Student: The target is UPF0102 protein CH330_03740, from the WOR-3 division of bacteria, possibly just one domain of it: MNRKAVGQKGEQLACDFLKEKGYRILDRNHRSRLGEIDIVCNDSGAIVFVEVKTRTSNRFGLPAESVGPQKQKRLRRLAQEYLITHQLEQCDVRFDVLSIMLSSEPPAIEHIYGAF

The starting design is an antibody Fv: VH: QVQLKESGPGLVAPSQSLSITCTVSGFSLTNSFVSWIRQPPGKGLEWLGVILNPRHKAYNSAFLSRLSISKDNSKSQVFLKMNSLQTDDTAIYYCVRSYIVFSDVWGAGTTVTVSS VL: DVLMTQTPLSLPVSLGDQASISCRSSQSLLYSDDIYLLEWYLQKPGQSPQLLIYKASDRFSGVPDRFSGSGSGTDFTLKINRVEAEDLGLYYCFQNLSDPETFGGGTKLEIK

Here is the predicted structure of the unmutated complex.
Amino acid sequence: MNRKAVGQKGEQLACDFLKEKGYRILDRNHRSRLGEIDIVCNDSGAIVFVEVKTRTSNRFGLPAESVGPQKQKRLRRLAQEYLITHQLEQCDVRFDVLSIMLSSEPPAIEHIYGAF
Amino acid sequence: QVQLKESGPGLVAPSQSLSITCTVSGFSLTNSFVSWIRQPPGKGLEWLGVILNPRHKAYNSAFLSRLSISKDNSKSQVFLKMNSLQTDDTAIYYCVRSYIVFSDVWGAGTTVTVSS
Amino acid sequence: DVLMTQTPLSLPVSLGDQASISCRSSQSLLYSDDIYLLEWYLQKPGQSPQLLIYKASDRFSGVPDRFSGSGSGTDFTLKINRVEAEDLGLYYCFQNLSDPETFGGGTKLEIK
Repeated sequence: MNRKAVGQKGEQLACDFLKEKGYRILDRNHRSRLGEIDIVCNDSGAIVFVEVKTRTSNRFGLPAESVGPQKQKRLRRLAQEYLITHQLEQCDVRFDVLSIMLSSEPPAIEHIYGAF
Repeated sequence: QVQLKESGPGLVAPSQSLSITCTVSGFSLTNSFVSWIRQPPGKGLEWLGVILNPRHKAYNSAFLSRLSISKDNSKSQVFLKMNSLQTDDTAIYYCVRSYIVFSDVWGAGTTVTVSS
Repeated sequence: DVLMTQTPLSLPVSLGDQASISCRSSQSLLYSDDIYLLEWYLQKPGQSPQLLIYKASDRFSGVPDRFSGSGSGTDFTLKINRVEAEDLGLYYCFQNLSDPETFGGGTKLEIK
């Protein structure tokens, strides 16, 4: 499975997982000149920006929660742009990470609520 | 119209604490970044830190041990607290709104003089 | 920290002259593609700074087109095509790519 197909499968599993938790998907693969947001969803009125990390093997044991300060700053800027563009400035905001291991049966999903 | 207004103590003795309030109007504070910047007399501008919410703050490392930024969305106020003031903390203190990738609106500033 | 070096420190001009101010950063300000997170401010006497240019070359709303920004990587320039009296004051470059966000030392644009 090539890297593009791995990413697409991981994002679909992430969307299905979030829907099962009662989240409403607002956007997928949102793109602007400032970067990309994997998933935007609504959780009981809060706008949630979700970073999806997909693995096909656990060979190096990479922790799912590692979003460095630079990436956090980029995601905060993207989130602000999204809120303004969609007239959502009054909503509560949260940043989540979903880590997905495709080599597991069933695929292992870790949801890090309010990761940053 | 977007406005920010700083209110501070004016004169402070060395070793005491500084508290400045930034009151905002014309925009929602809930999802807005607000920065604190100061300008010592006859000198340049110095970034102190930024707040989005209690989980999303950053401070200039030179001030990390004695600087605290907080906010109250219901009052439309952002707060700066700085401990252990010295005479070289004399400056004009500004609060500034960040809008996506630029800082578009500055307060008029409040002068703080640290003197025995 | 990203060091921001402005030159010159003082720039005496006659009204109507072209003025040019340089800013160099200690590391690249590239955000993505051709977006550089470099801003220019003017601080007039007794006032707070006002934004002129963001993303190295984009004029902020209401800024006259005699102001232009250029540059890439670590080298950036602010140009004023024909200096007017209202343009006099302190100019600062500023980066907001990395924390702490940092300013240049300033350039005083003044009458010769």

How does it sit on the target?

Tutor: Every structure and binding effect here is predicted by computation, not measured in a laboratory. HC means heavy chain and LC light chain, each numbered sequentially rather than by an antibody scheme.

HC CDR3 lies against a target helix carrying Arg77, Gln80, Glu81 and Ile84. HC CDR1 reaches the target loop from Glu89 to Cys91, and HC CDR2 meets the target's Arg76, Phe95, Gly114 and Phe116. LC CDR1 covers the target's Arg33, Leu34 and Arg74, while LC CDR3 forms salt bridges with its Lys73. This is our first working design.

Student: Would it bind better or worse after HC I100L + LC Y31D?

Tutor: Far worse, by prediction. HC Ile100 packs against the target's Gln80, Glu81 and Ile84, with backbone hydrogen bonds to Arg77 and Gln80. LC Tyr31 rests on the target's Leu34 and Arg74 and hydrogen-bonds to both. The variant has no reliable pose, so its contacts are unknown. Leucine branches differently and aspartate lacks the ring, so either could spoil the fit.

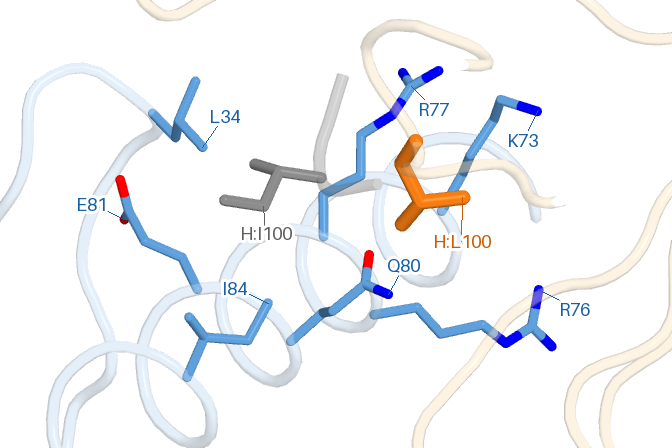
HC I100L, laid onto the earlier pose near target Arg77, Gln80, Glu81 and Ile84, with the old side chain gray, the new one orange and target residues blue. These views use one predicted model apiece and draw its polar contacts as dashes; the discussion ignores those that don't recur across predictions.

Student: Does HC R55M make it a weaker binder?

Tutor: Not weaker, just about equivalent in the prediction. In CDR2, HC Arg55 hydrogen-bonds to the backbone of the target's Gly114, whereas methionine makes no lasting contact. That bond apparently adds little, perhaps because water serves an exposed backbone just as well. The working design keeps arginine.

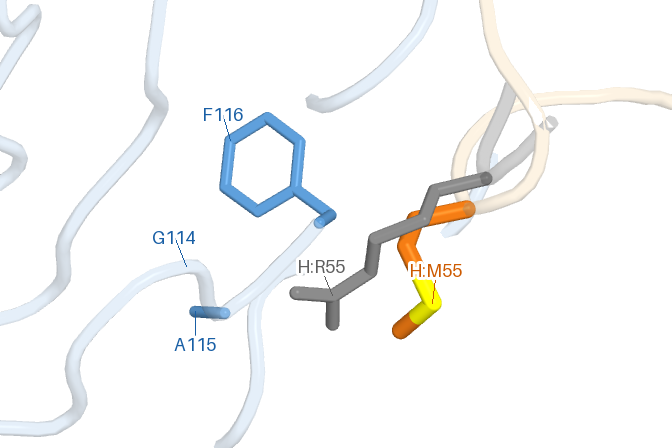
HC R55M beside target Gly114, Ala115 and Phe116.

Student: Evaluate the effect of HC F33I + LC D33E on affinity.

Tutor: Predicted affinity increases, and this becomes the working design. HC Phe33 lies against the target's Arg76, while isoleucine lies against Gln80. HC Leu52 now packs on the target's Arg76, and HC Thr30 on its Gln90. LC position 33 has no consistent contact with either acid. Removing the bulky ring may let the heavy chain settle closer, though neither substitution is tested alone.

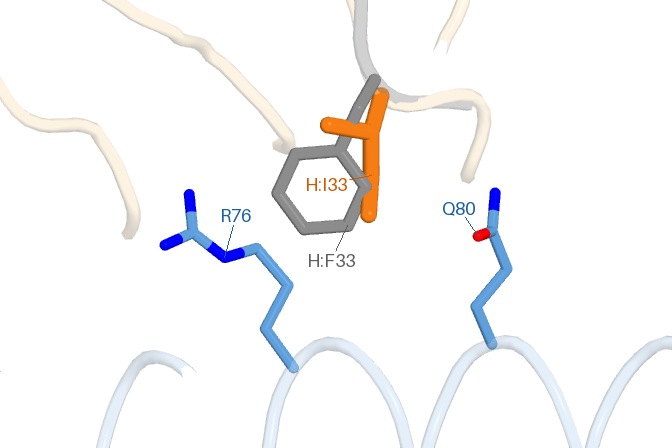
HC F33I with target Arg76 and Gln80.

Student: Does the LC D99L variant bind less or more avidly than the working design?

Tutor: Much less avidly, as modelled, with no dependable pose. LC Asp99, in CDR3, packs against the target's Lys73 and forms a salt bridge with it. Leucine is of similar size but cannot pair with a charge, which suggests that the acid matters here.

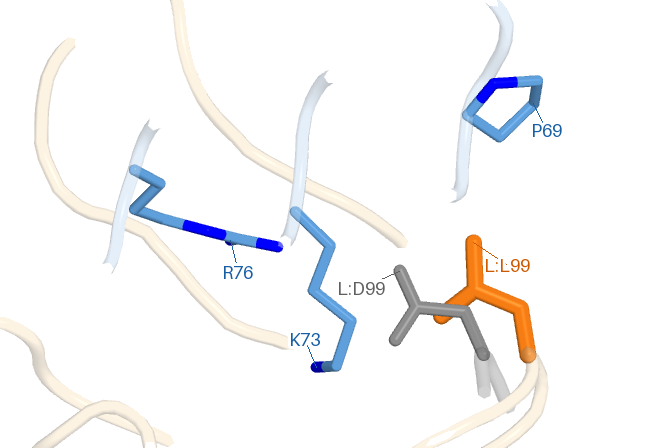
LC D99L, laid onto the earlier pose near target Pro69, Lys73 and Arg76.

Student: Better or worse after HC S98E + HC F102G + LC Y31D?

Tutor: The prediction is far worse, and the pose is unresolved. In the working design, HC Ser98 only grazes the target's Gln80, and HC Phe102 has no stable target contact, though it may support CDR3. LC Tyr31 again gives up the ring that covers the target's Leu34 and Arg74. That shared substitution is a suspect, but it has company both times.

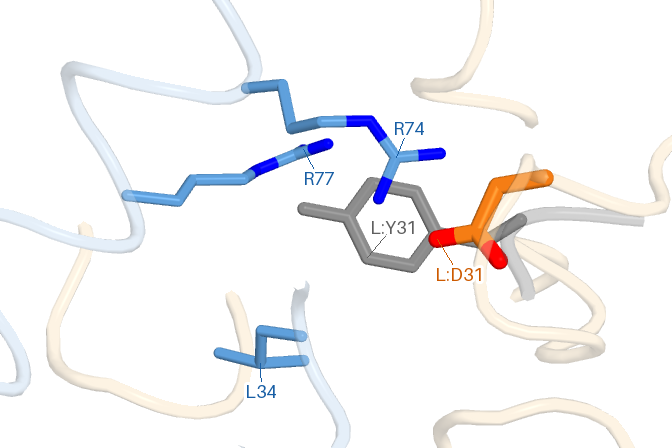
LC Y31D, laid onto the earlier pose near target Leu34, Arg74 and Arg77.

Student: Would HC R55Q + HC S98Y + LC E101D weaken binding?

Tutor: Yes, a much weaker binder is predicted, without a trustworthy pose. HC Arg55 contacts the target's Gly114, but methionine has already replaced it harmlessly. Tyrosine may be too large where HC Ser98 skims the target's Gln80. LC Glu101 forms a salt bridge with the target's Lys73, and aspartate keeps the charge with less reach. These possibilities cannot be separated.

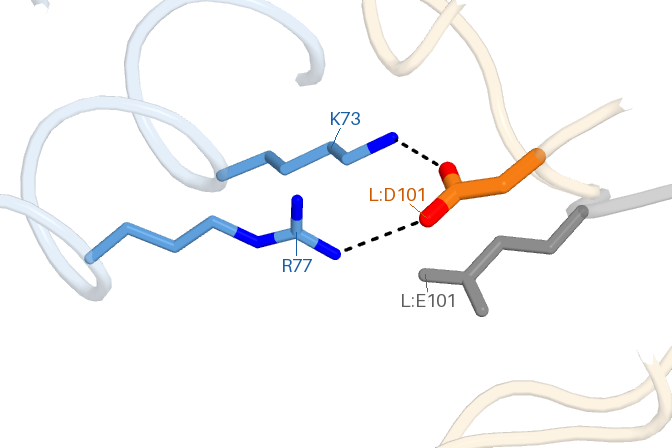
LC E101D with target Lys73 and Arg77.

Student: What does LC Y31N do to affinity?

Tutor: Computed affinity falls sharply, and no convincing pose remains. This variant isolates LC Tyr31, which packs on the target's Leu34 and Arg74, bonds to the Leu34 backbone, and accepts a bond from Arg74 through its own backbone. Asparagine can form hydrogen bonds too, but is short and has no ring. The likely lesson is that this site needs tyrosine's broad surface and reach.

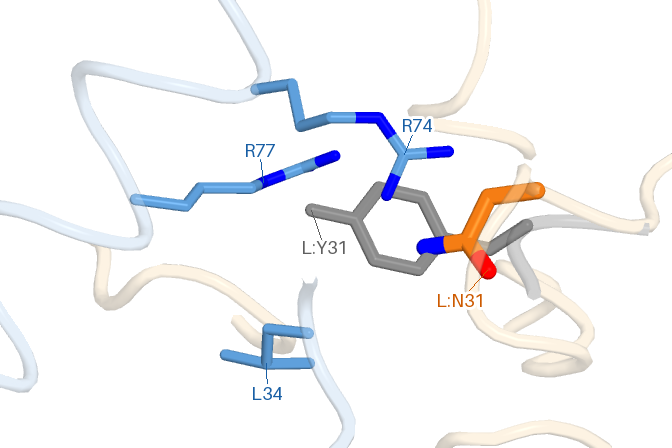
LC Y31N, laid onto the earlier pose near target Leu34, Arg74 and Arg77.

Student: Is binding less or more avid with HC H56E + HC Y99T + HC I100S?

Tutor: Far less avid in the prediction, which cannot place the antibody with confidence. HC His56 packs on the target's Arg76 and Phe116, HC Tyr99 on its Ile84, and HC Ile100 on its Gln80, Glu81 and Ile84. Threonine and serine plausibly leave the helix poorly covered, while glutamate brings a charge toward an aromatic patch. Any of the three could contribute.

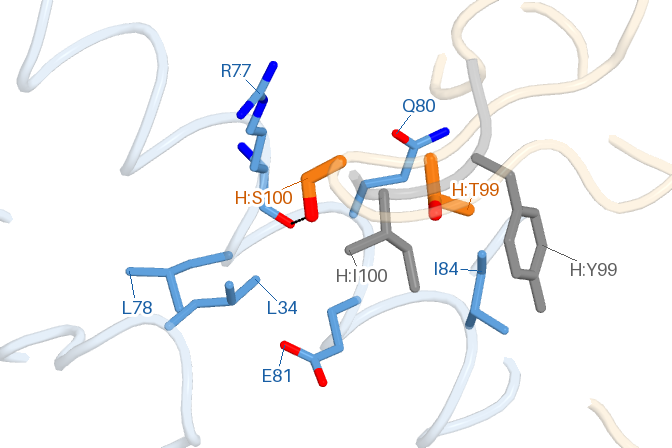
HC I100S + HC Y99T with target Arg77, Gln80, Glu81 and Ile84.

Student: Would it bind better or worse after HC R55L + LC Y31R + LC I35T?

Tutor: Much worse, the model suggests, with no settled pose. Leucine cannot make HC Arg55's side-chain bond to the target's Gly114, and threonine offers less nonpolar surface than LC Ile35 presents to the target's Arg33. Arginine at LC 31 removes the ring and puts positive charge near the target's Arg74. Given the asparagine result, losing that tyrosine could be enough.

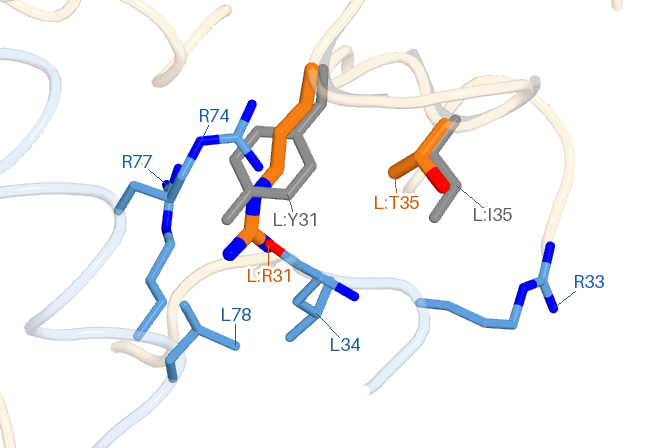
LC Y31R + LC I35T, laid onto the earlier pose near target Arg33, Leu34 and Arg74.

Student: Does HC H56R + LC L97I + LC S98T make it weaker?

Tutor: Yes, much weaker by prediction, and the pose is uncertain. HC His56 sits against the target's Arg76 and Phe116, where a long, positive arginine might be crowded or repelled. LC Leu97 and LC Ser98 only brush the target's Gln70 and Lys73, with the leucine also near Arg77. Their replacements branch close to the backbone and could distort LC CDR3, so the cause stays open.

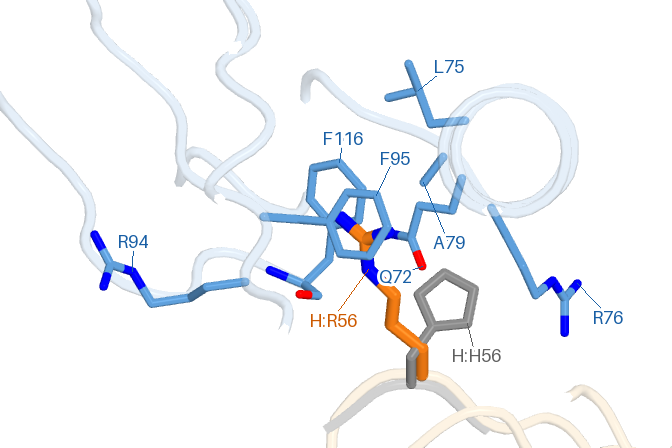
HC H56R, laid onto the earlier pose near target Arg76, Phe95 and Phe116.

Student: Evaluate HC R55L + LC Y31G.

Tutor: Modelled affinity decreases greatly, and the antibody shifts. HC Leu55 packs on the target's Ala115 in place of arginine's contact with Gly114. LC Gly31 merely grazes the target's Arg33, leaving tyrosine's contacts with Leu34 and Arg74 behind. HC Asn31 trades packing on the target's Leu83 for Asp92, HC Thr30 leaves its Gln90, and HC Leu52 leaves its Arg76. This fits the idea that LC Tyr31 anchors the whole pose, though two residues change.

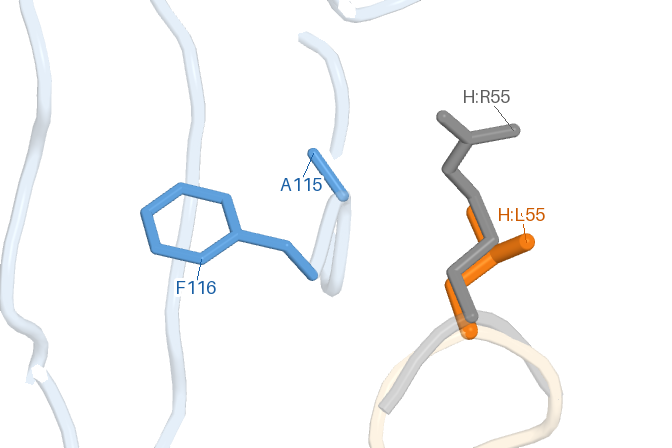
HC R55L near target Ala115 and Phe116, with the old binder laid onto the new pose.

Student: Does the HC Y99R variant bind less or more avidly?

Tutor: It is expected to bind far less avidly. HC Tyr99 packs on the target's Ile84, whereas arginine forms a salt bridge with the target's Asp92 in a different pose. Presumably the ring against that nonpolar helix residue helps hold the original arrangement, and a new charge pair does not make up for losing it.

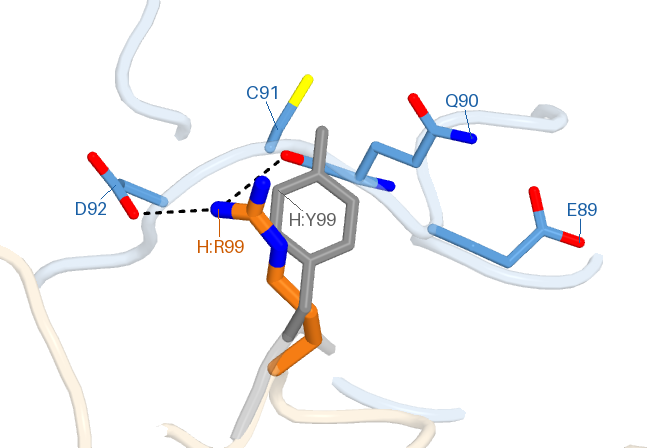
HC Y99R near target Glu89, Gln90, Cys91 and Asp92, with the old binder laid onto the new pose.

Student: Better or worse after HC S32G + HC R55I + HC H56N?

Tutor: Far better, as predicted, and this becomes the working design. HC Ile55 packs on the target's Phe116, replacing arginine's contact with Gly114. HC Asn56 hydrogen-bonds to the target's Arg76, where histidine only packs, and lies against Phe95 as well as Phe116. HC Gly32 gives up serine's faint touch on the target's Gln80, and HC Thr30 moves from the target's Gln90 to Asp92.

A nonpolar side chain on the aromatic patch and a compact, neutral partner for the arginine both make chemical sense, but the credit belongs to the three substitutions together.

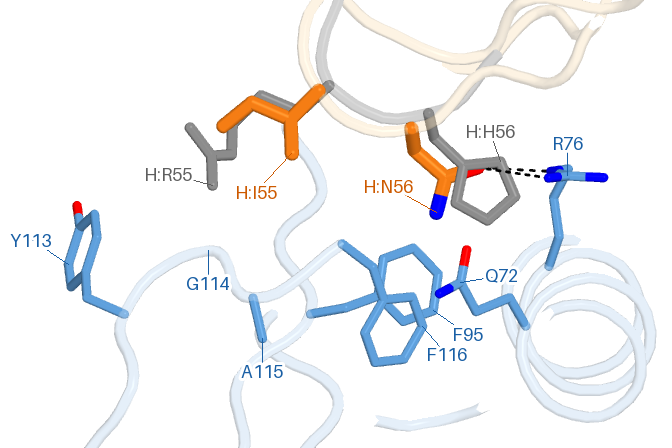
HC H56N + HC R55I with target Arg76, Phe95, Gly114 and Phe116.

Student: Does HC N31S make it a weaker binder?

Tutor: Not weaker but stronger in the prediction, so it is carried forward. HC Asn31 packs on the target's Leu83 and Glu89 and bonds to the backbones of Glu89 and Cys91. Serine keeps only the Glu89 contacts. However, HC Ser28 gains packing on that same glutamate and a bond to its backbone, and HC Thr30 regains the target's Gln90. The smaller side chain probably lets CDR1 as a whole fit this loop better.

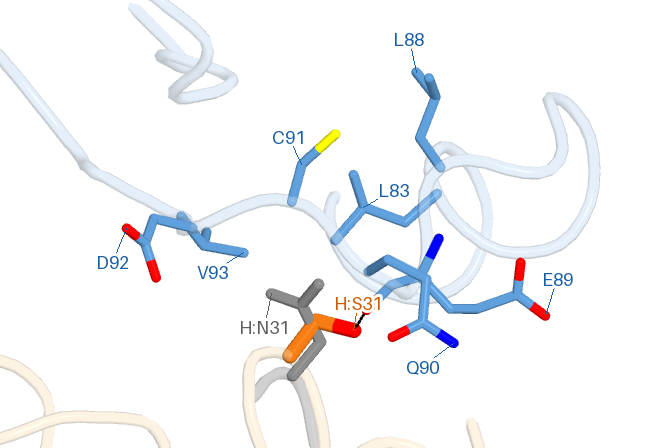
HC N31S with target Leu83, Glu89, Gln90 and Cys91.

Student: How does HC S31L + HC I33Q + HC V50D affect affinity?

Tutor: Predicted affinity drops steeply. HC Leu31 packs on the target's Gln80, Leu83, Ile84 and Glu89 and bonds to Gln80 through its backbone, but loses serine's bond to Glu89. HC Gln33 scarcely reaches the target's Arg76 and Gln80, which isoleucine packs against. HC Asp50 forms a salt bridge with that Arg76, which valine only skims.

HC Asn56 and LC Tyr31 gain packing on the target's Arg76 and Arg77 respectively, while HC Ser28 and HC Thr30 lose theirs on the target loop from Glu89 to Asp92. Loosening that loop contact, or partly burying an acid, may outweigh the gains, but no single substitution can be blamed.

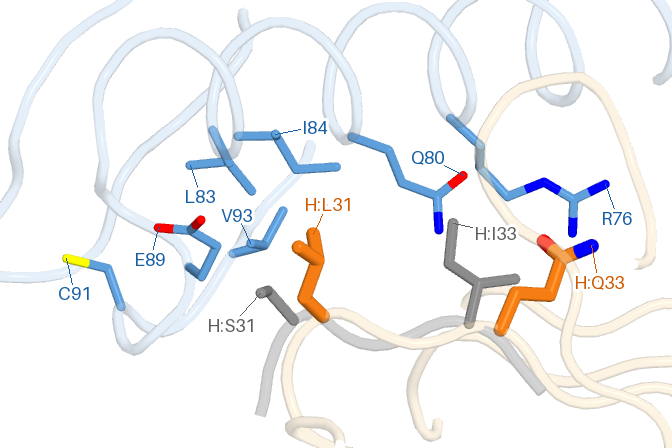
HC S31L + HC I33Q with target Arg76, Gln80, Leu83, Ile84 and Glu89.

Student: Which design is best overall?

Tutor: The one carrying HC N31S + HC S32G + HC F33I + HC R55I + HC H56N + LC D33E. It is predicted to bind far better than the start, with a confidently modelled interface: VH: QVQLKESGPGLVAPSQSLSITCTVSGFSLTSGIVSWIRQPPGKGLEWLGVILNPINKAYNSAFLSRLSISKDNSKSQVFLKMNSLQTDDTAIYYCVRSYIVFSDVWGAGTTVTVSS VL: DVLMTQTPLSLPVSLGDQASISCRSSQSLLYSEDIYLLEWYLQKPGQSPQLLIYKASDRFSGVPDRFSGSGSGTDFTLKINRVEAEDLGLYYCFQNLSDPETFGGGTKLEIK

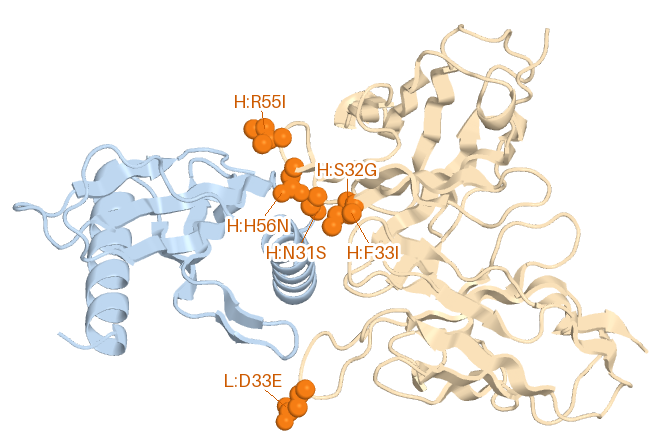
The final complex, with the target pale blue, the binder pale orange and side chains that differ from the start as orange spheres.

Student: What does this target want from a binder?

Tutor: The predictions favor a tyrosine at LC 31 over the target's Leu34 and Arg74, another at HC 99 on its Ile84, and an acid at LC 99 for its Lys73. Single substitutions support each of these. HC Ile100 on the helix and LC Glu101 beside the target's Lys73 also look worth keeping, though they change only in combinations.

They favor a small, polar serine at HC 31 against the target's Glu89 loop. With less certainty about each residue's share, they also favor isoleucine at HC 33 by the target's Arg76 and Gln80, glycine at HC 32, isoleucine at HC 55 on its Phe116, and asparagine at HC 56 between its Arg76 and aromatic patch.

They argue against replacing either tyrosine with a small or charged residue, putting a nonpolar side chain at LC 99, or accepting a new salt bridge at the cost of established packing.